# A Nanobody Interface on a NIPSNAP Domain-Containing Protein

The target is a NIPSNAP domain-containing protein from Microbacteriaceae, and the binder is a nanobody. Both chains are numbered sequentially as shown.

Target sequence: MRPPSTEPRVVQLRRYQLAPGSYAEFTQWWAERMRPLRLAAGFAIDFAYGLPESEEFVWAVSAAGDRTDFLALEAAYLASEARAEVMLTQPERALSMRVGFVDQVG

Starting binder sequence: QVQLQESGGGLVEAGGSLRLSCLGSGLYFRVTNAGWFRQAPGKEREFVASINRSGTETNYADSVKGRFTISRDNAKNTVYLQMSSLKPEDTAVYYCAGAIKFKAPVWGQGTQVTVSS

Predicted structure:
Amino acid sequence: MRPPSTEPRVVQLRRYQLAPGSYAEFTQWWAERMRPLRLAAGFAIDFAYGLPESEEFVWAVSAAGDRTDFLALEAAYLASEARAEVMLTQPERALSMRVGFVDQVG
Amino acid sequence: QVQLQESGGGLVEAGGSLRLSCLGSGLYFRVTNAGWFRQAPGKEREFVASINRSGTETNYADSVKGRFTISRDNAKNTVYLQMSSLKPEDTAVYYCAGAIKFKAPVWGQGTQVTVSS
Repeated sequence: MRPPSTEPRVVQLRRYQLAPGSYAEFTQWWAERMRPLRLAAGFAIDFAYGLPESEEFVWAVSAAGDRTDFLALEAAYLASEARAEVMLTQPERALSMRVGFVDQVG
Repeated sequence: QVQLQESGGGLVEAGGSLRLSCLGSGLYFRVTNAGWFRQAPGKEREFVASINRSGTETNYADSVKGRFTISRDNAKNTVYLQMSSLKPEDTAVYYCAGAIKFKAPVWGQGTQVTVSS
């Protein structure tokens, strides 16, 4: 077991059901456009995995601090010109998204 | 190669209406989603409205919803923004943007809209 971090972090899990046939285009766009956008906004990307047979995409985004700090960073991000520009380029939208804060287990 | 050119800006009284046009040229068929953004002095450029290729899906910033309408005529390579019930807060340079797959958007040069009280 490695020592615990001295700085708390908040992790948000994002689970998407992608539109039929959109998996390859969505995952390429996410890697080329969304990932750099999130990093530039001050988030970390803890992992990102696609499930090609079911066309799902699961990823985790995190920030230092507590939940209040995460929500403040997220609010600035959602309002930013940079995000609006990237979202204009998004291909077909996911059919559904489930988003929540999570705890590390194990 | 895609080029975008805005037109239709100008000075208008509060409560008035104005229609912006964004004419595309070159390989305009590559443009998928299109949109309008605006930038007031000293502020960051902000999203106003967007429309998909077929015109079946639109999105609006809360500050303009119900007052502005985005539309598109692909036969004329043109995107429109119909603005009504204009307020002084709508004063800005308005930019047209066109998304090209996996790339940053192409931008026009902007058109000034000034709403006087």

Structures and effects on binding alike were computed; none was measured in an experiment.

## CDR3 over E25, Q28 and W29

Step 1 was F102→L in the binder: likely a poorer binder than the parent sequence, which at this point was the starting design. F102 sits in CDR3, where its ring lay against target residues E25, Q28 and W29. L102 still touched Q28 and W29 but let go of E25, while its backbone gained a hydrogen bond to target R33. Nearby, binder P105 lost its contact with T89, F37 reached L88 and E57 rested on R93. With contacts both won and lost, the model's picture did not settle why leucine did worse. F102 stayed.

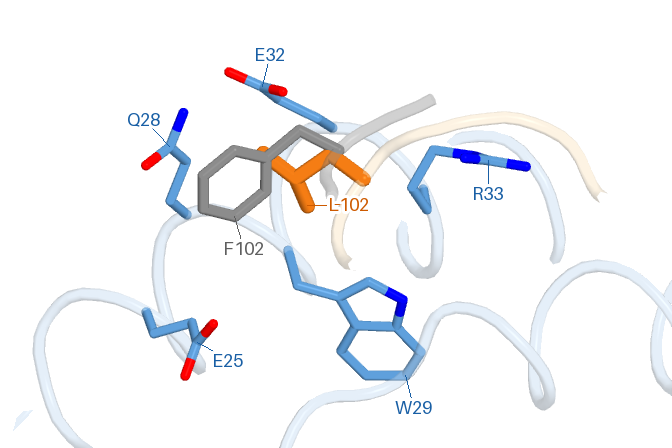
Close-up of F102→L, with the old side chain in gray, the new one in orange and target residues E25, Q28, W29, E32 and R33 in blue. Each close-up shows one of several predicted models, with close polar atoms joined by dashes; the description keeps to bonds found in a majority of the models.

Step 2 tried R53→N + F102→S + P105→L; binding to the target rose, per model. R53, in CDR2, had no steady contact with the target, and neither did N53. In CDR3, S102 gave up the aromatic contacts with E25, Q28 and W29 and touched the target's P91 instead. L105 held the same three target residues as P105 had: E85, L88 and T89. Leucine's larger hydrophobic side chain may have suited L88 better, but the three replacements arrived together and none can claim the gain. All three were carried forward into the new parent sequence.

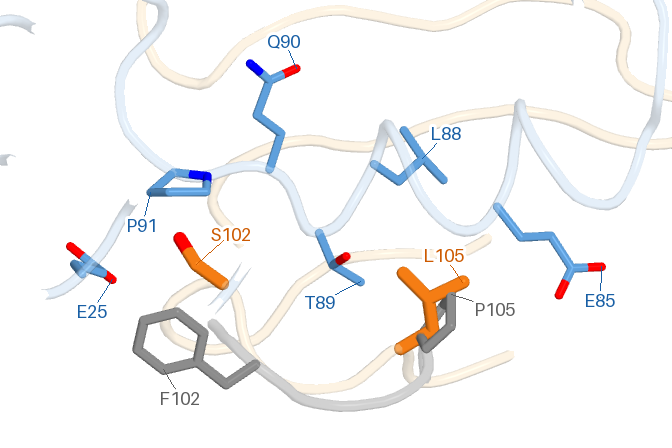
Close-up of F102→S and P105→L, with the old binder laid onto the new pose and target residues E25, E85, L88, T89, Q90 and P91 shown.

## CDR2 and CDR1 beside L88

Against the target, S50→I was predicted to make a worse binder in step 3. S50 lies in CDR2 and only grazed target L88. I50 made fuller contact, reaching both A84 and L88, and binder N33 added a hydrogen bond to the backbone of M87. On paper these were gains, so the contact list does not explain the loss. One possibility is that isoleucine's bulk cost more to accommodate than its new contacts returned. S50 was kept, and the lesson is a useful one: more contact is not automatically better binding.

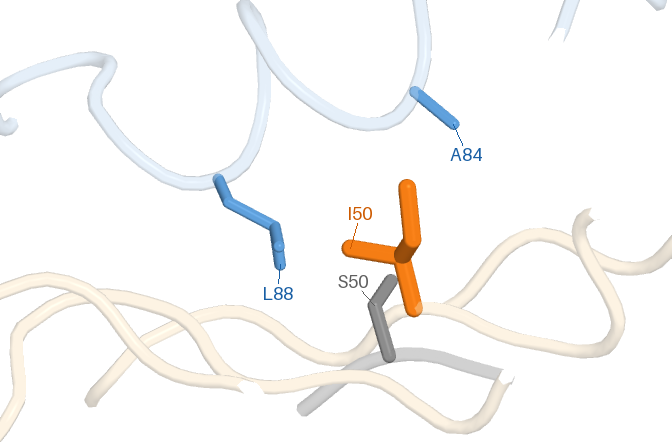
Close-up of S50→I beside target residues A84 and L88.

Now, when it came to G35→Y + S50→G + E57→Q in step 4, binding to the target got much worse, by prediction. In the parent sequence, G35 of CDR1 and S50 of CDR2 both skimmed L88, while E57 of CDR2 formed a salt bridge with the target's R93. The model could not place this variant reliably, so its new contacts cannot be read. Glutamine carries no charge and could not have kept that salt bridge, which may be part of the trouble. How much each replacement contributed remains unknown, and the parent sequence stood.

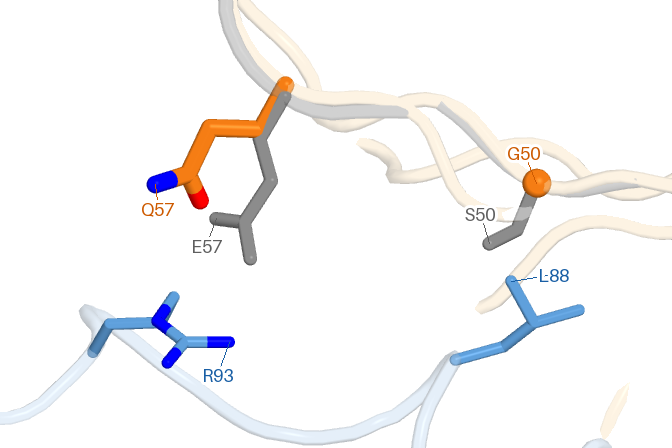
Close-up of S50→G and E57→Q near target residues L88 and R93, with the variant laid onto the earlier pose.

## CDR3 from A97 to L105

In step 5, S102→F + K103→E + L105→P in the binder: likely a far poorer binder than the parent sequence. Before the change, S102 touched target P91, K103 made a backbone hydrogen bond to R33, and L105 covered E85, L88 and T89. No trustworthy pose came back for the variant. F102 and P105 were both residues of the starting design, which did have a readable interface, so neither was foreign to this loop. K103→E reversed a charge, but nothing here separates its effect from the others. All three replacements were dropped.

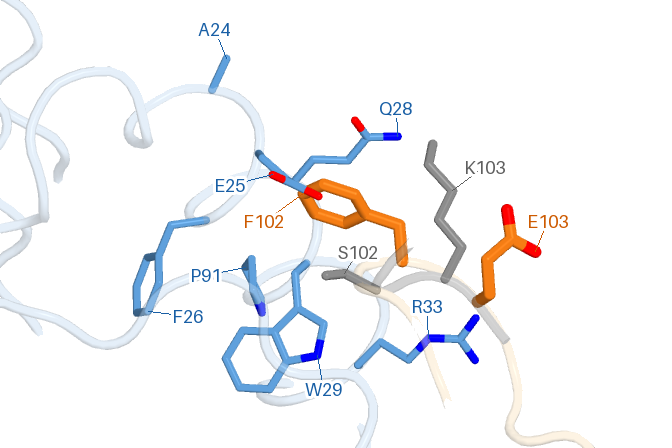
Close-up of S102→F and K103→E, laid onto the earlier pose, with target residues including E25, Q28, W29, R33 and P91.

Step 6 tried A97→Y + A99→V + L105→Q; binding to the target dropped sharply, per model. The two alanines are small CDR3 residues: A97 came lightly against L88, and A99 against L88 and T89. L105 made the fuller contact, with E85, L88 and T89. The variant's position on the target was too uncertain to interpret. Glutamine put a polar group where a hydrophobic side chain had met L88, which plausibly hurt, although the larger residues at 97 and 99 could have mattered as much. The parent sequence was unchanged.

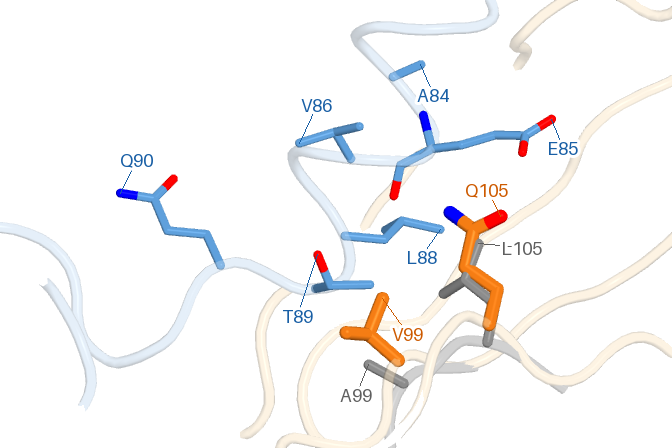
Close-up of A99→V and L105→Q, laid onto the earlier pose, around target residues A84, E85, L88, T89 and Q90.

## Three loops meeting the target

Against the target, N33→W + S50→V + S102→V was predicted to make a far worse binder in step 7. N33, in CDR1, used its side chain to hydrogen bond with the target backbone at L88 and Q90, and also rested against L88. S50 merely brushed L88, and S102 touched P91. The model offered no dependable pose for the new version. Tryptophan lacks asparagine's side-chain amide, so the paired backbone bonds were probably hard to replace. That is only an inference, since two valines came in at the same time. None of the three was kept.

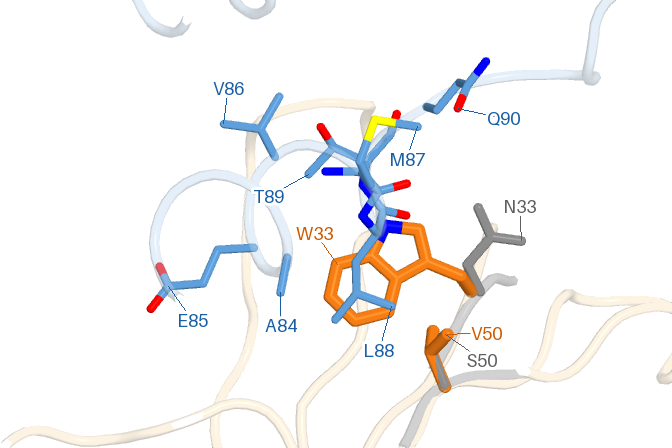
Close-up of N33→W and S50→V, laid onto the earlier pose, near target residues A84, E85, M87, L88, T89 and Q90.

Now, when it came to K103→F in step 8, binding to the target got better, by prediction. K103, near the tip of CDR3, had met the target only through its backbone hydrogen bond to R33. F103 kept that bond and laid its side chain against E25, Q28, W29, E32 and R33. S102, next door, also gained a backbone hydrogen bond to R33. An aromatic, hydrophobic ring is a natural partner for target W29, which likely accounts for part of the improvement. This was a single replacement, so the gain belongs to it, and F103 joined the parent sequence.

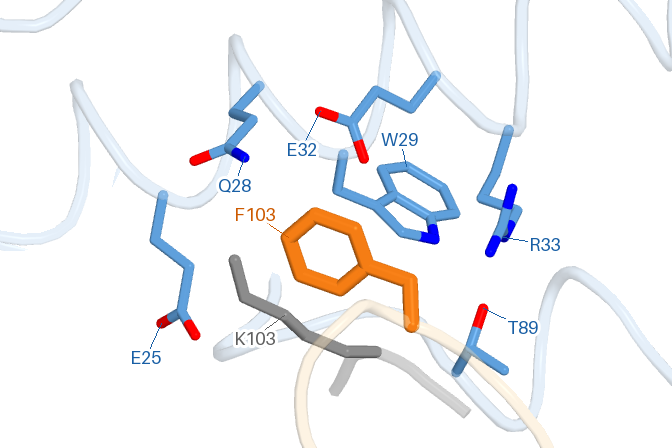
Close-up of K103→F over target residues E25, Q28, W29, E32, R33 and T89.

In step 9, A34→M + G35→V + S102→W in the binder: likely a far poorer binder than the parent sequence. A34 and G35 are neighbors in CDR1, each only just reaching target L88. S102 contributed through its backbone, with a hydrogen bond to R33. The prediction left the variant without a believable placement. All three replacements brought in larger side chains, and crowding is a reasonable suspicion, though the model cannot say at which position. The parent sequence went on as before.

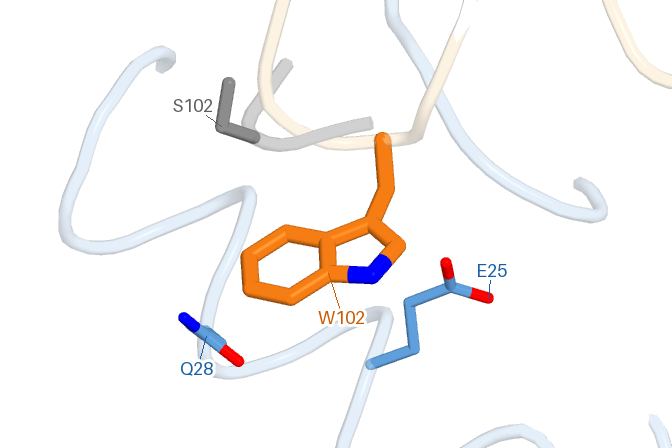
Close-up of S102→W near target residues E25 and Q28, with the variant laid onto the earlier pose.

Step 10 tried F29→Y + N59→D + A104→N; binding to the target rose, per model. Position 29, in CDR1, had no steady contact with the target before or after. D59, in CDR2, came just within reach of R93, which N59 had not touched steadily. In CDR3, A104 had lightly met R33 and T89, whereas N104 formed a side-chain hydrogen bond to R33. Asparagine's polar amide gives R33 a partner that alanine cannot, a likely help, but the credit has to be shared among the three. All of them entered the parent sequence, where F103 now touched target P91 as well.

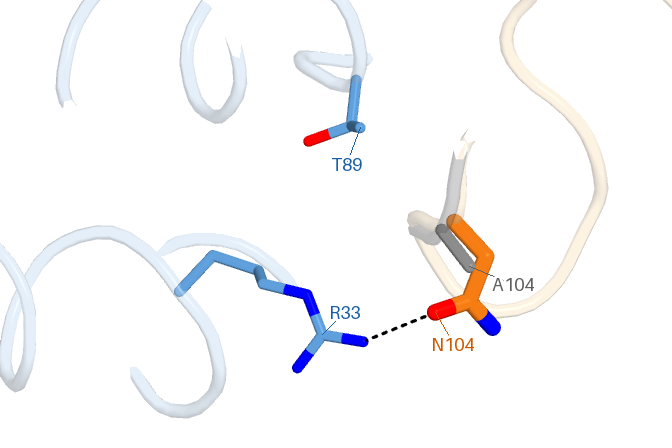
Close-up of A104→N beside target residues R33 and T89.

## N33, F103 and N104

Against the target, N33→G was predicted to make a far worse binder in step 11. N33 still held the target backbone at L88 and Q90 through its side chain and leaned on L88 itself. Glycine has no side chain, so it could do neither. The variant could not be placed with confidence, which means the loss of those contacts is deduced from chemistry rather than seen. Because nothing else changed, the large predicted penalty does belong to position 33. Asparagine stayed.

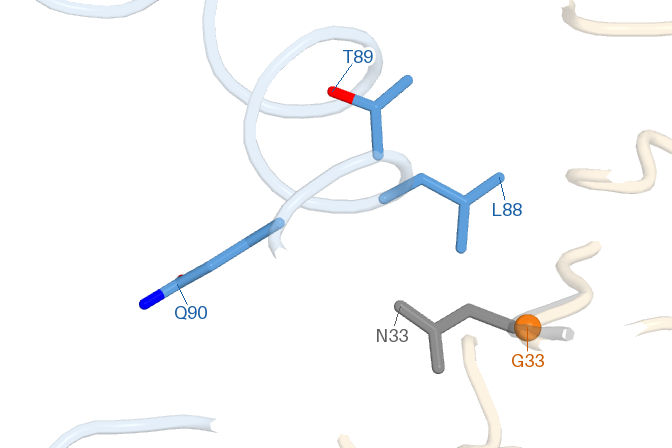
Close-up of N33→G near target residues L88, T89 and Q90, with the variant laid onto the earlier pose.

Now, when it came to G35→I + S102→T + F103→W in step 12, binding to the target got much worse, by prediction. G35 skimmed L88, S102 gave R33 a backbone hydrogen bond, and F103 covered E25, Q28, W29, E32, R33 and P91. The model's pose for the variant was not reliable enough to show what replaced these contacts. Tryptophan is aromatic too, so loss of aromatic character cannot be the explanation. Isoleucine added bulk where glycine had none, yet the three effects remain tangled. The parent sequence held its place.

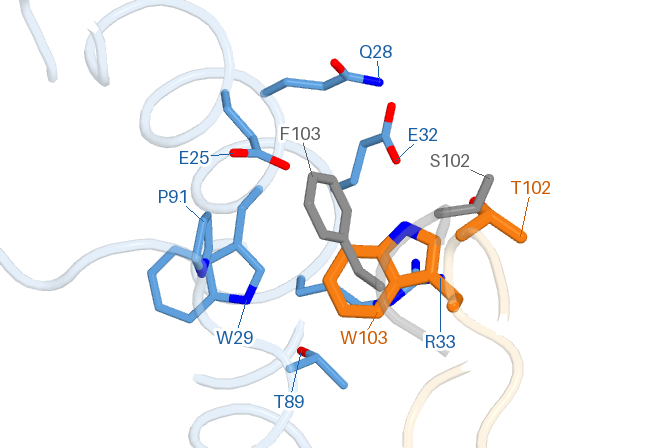
Close-up of S102→T and F103→W, laid onto the earlier pose, with target residues E25, Q28, W29, E32, R33, T89 and P91.

In step 13, F103→R in the binder: likely a poorer binder than the parent sequence. Here the pose could be read. R103 kept the backbone hydrogen bond to target R33, but its side chain lost every contact the ring had made, from E25 across to P91. N104 and S102 also lost their hydrogen bonds to R33. In partial return, A99 settled on T89 and S102 on W29. Swapping a hydrophobic ring for a charged chain probably gave up favorable contact with W29. F103 was retained.

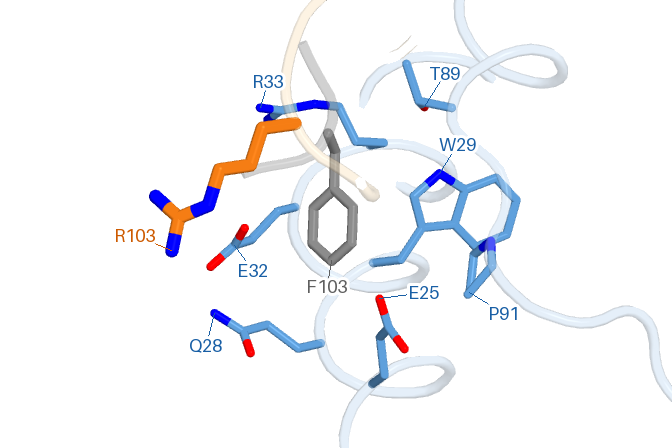
Close-up of F103→R, with target residues E25, Q28, W29, E32, R33, T89 and P91.

Step 14 tried N33→T + S50→D + N104→G; binding to the target dropped sharply, per model. The parent sequence had N33 bonded to the backbone of L88 and Q90, S50 lightly against L88, and N104 bonded to R33. No firm pose emerged for the variant. Threonine is polar but has no amide, and glycine at 104 has no side chain to offer R33, so two sets of hydrogen bonds were put at risk together. Their shares cannot be divided. All three replacements were set aside.

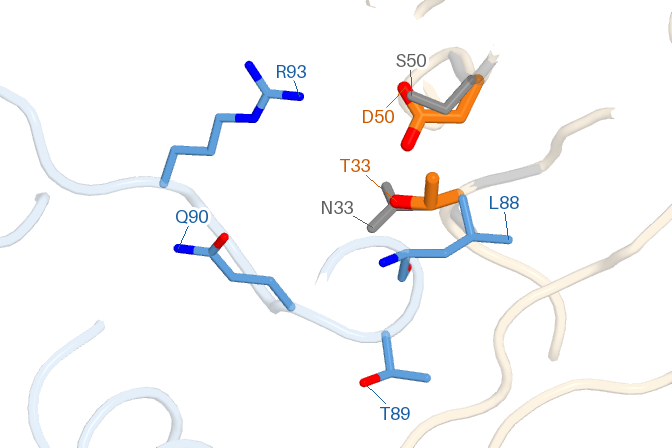
Close-up of N33→T and S50→D, laid onto the earlier pose, near target residues L88, T89, Q90 and R93.

Against the target, N33→K + F103→E + N104→A was predicted to make a far worse binder in step 15. These replacements struck three well-connected positions at once: N33 at the L88 and Q90 backbone, F103 over W29 and its neighbors, and N104 at R33. The computed placement was again too doubtful to describe. Glutamate would bring a negative charge close to target E25 and E32, a probable source of repulsion, but the other two changes may have done as much harm. The parent sequence remained.

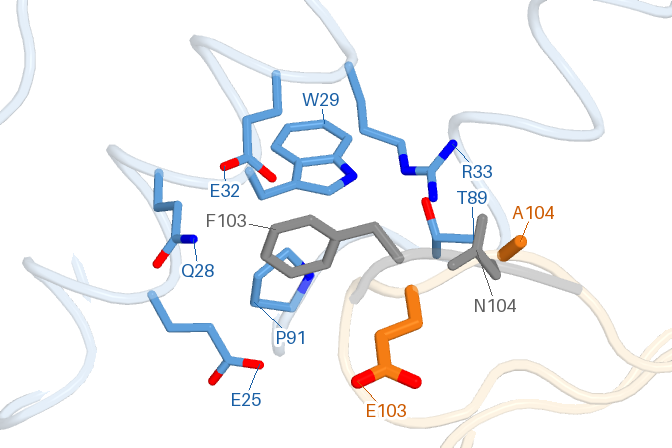
Close-up of F103→E and N104→A around target residues E25, Q28, W29, E32, R33, T89 and P91.

## G35, E57 and the CDR3 contacts with L88

Now, when it came to G35→S in step 16, binding to the target got much worse, by prediction. G35 had only a faint contact with L88, so the list of contacts gave little warning. The model found no secure pose for the serine version. Serine is among the smallest side chains, yet glycine has none at all, and the likeliest reading is that this spot has little room to spare. With a single replacement, the penalty falls on position 35 alone. Glycine was kept.

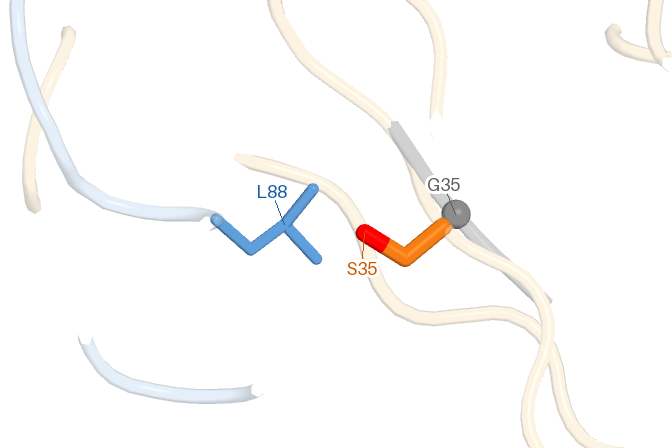
Close-up of G35→S beside target residue L88, with the variant laid onto the earlier pose.

In step 17, A34→M + E57→H + L105→T in the binder: likely a far poorer binder than the parent sequence. This time the contacts could be followed. M34 grazed L88 much as A34 had. H57 lost E57's salt bridge and all steady contact with target R93. T105 only lightly touched E85, L88 and T89, where L105 had been firmly seated. In the framework, F37 lost E85 and L88, and R45 lost its salt bridge with E85; A99 gained T89. Histidine does not supply glutamate's negative charge, which may explain the loss at R93. The combined penalty cannot be split, and the parent sequence was left intact.

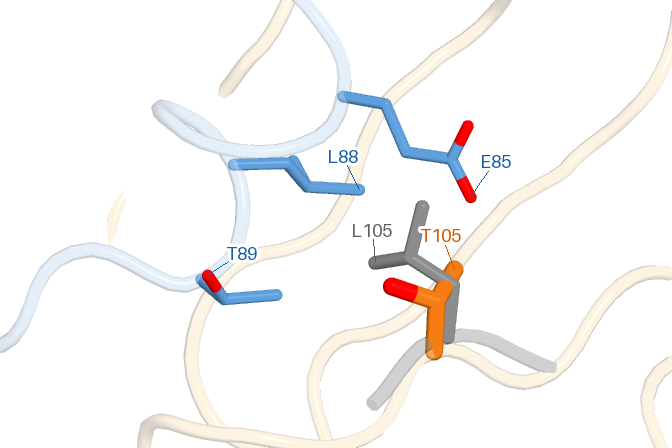
Close-up of L105→T against target residues E85, L88 and T89.

Step 18 tried A99→S; binding to the target held steady, per model. A99, in CDR3, made light contact with L88 and T89, and S99 did the same. Both side chains are small, which probably explains why the exchange made so little difference. With no predicted advantage, the replacement was not carried forward.

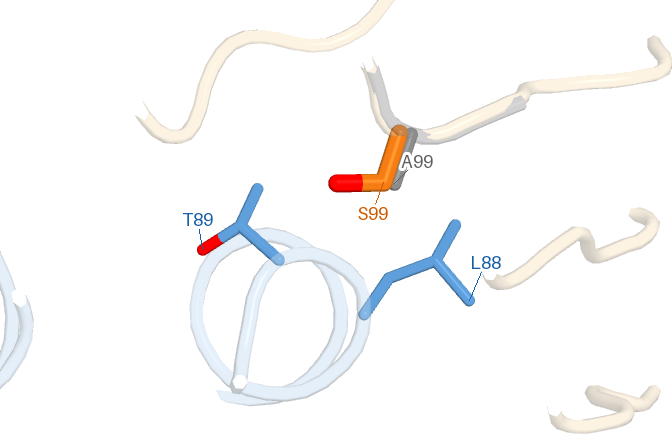
Close-up of A99→S near target residues L88 and T89.

## The finished sequence

The overall best was the parent sequence set in step 10, predicted to bind far better than the starting design. It carries F29→Y, R53→N, N59→D, F102→S, K103→F, A104→N and P105→L.

Final binder sequence: QVQLQESGGGLVEAGGSLRLSCLGSGLYYRVTNAGWFRQAPGKEREFVASINNSGTETDYADSVKGRFTISRDNAKNTVYLQMSSLKPEDTAVYYCAGAIKSFNLVWGQGTQVTVSS

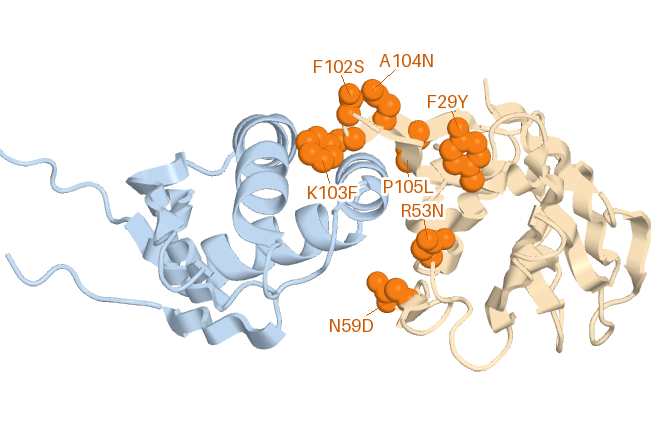
The whole final complex, with the target in pale blue, the binder in pale orange and the side chains that differ from the start as orange spheres.

## What this target wants from a binder

The predictions favor a hydrophobic aromatic side chain at binder position 103, lying over target W29 and touching E25, Q28, E32, R33 and P91. Phenylalanine did better there than lysine or arginine in single replacements. Tryptophan was tried only in company, so it remains an open question.

They also favor asparagine at 33, whose side chain holds the target backbone at L88 and Q90. Removing that side chain alone was heavily penalized, and no substitute tried there, always in combinations, did well. Glycine is favored at 35, where even serine was costly. At 50, serine beat isoleucine despite making fewer contacts; the other options were tested only in groups.

Other preferences are less certain. Leucine at 105, against E85, L88 and T89, and asparagine at 104, bonded to R33, both arrived in winning combinations, and replacing them featured only in losing ones. The same caution applies to serine at 102, whose recorded bond to R33 comes from its backbone. Glutamate at 57 pairs sensibly with target R93, but its replacements were never tested alone. Position 99 accepted alanine or serine equally.

What to avoid, on these predictions, is losing N33's side chain, adding one at 35, or trading the ring at 103 for a positive charge. Extra contact should not be trusted as proof of tighter binding.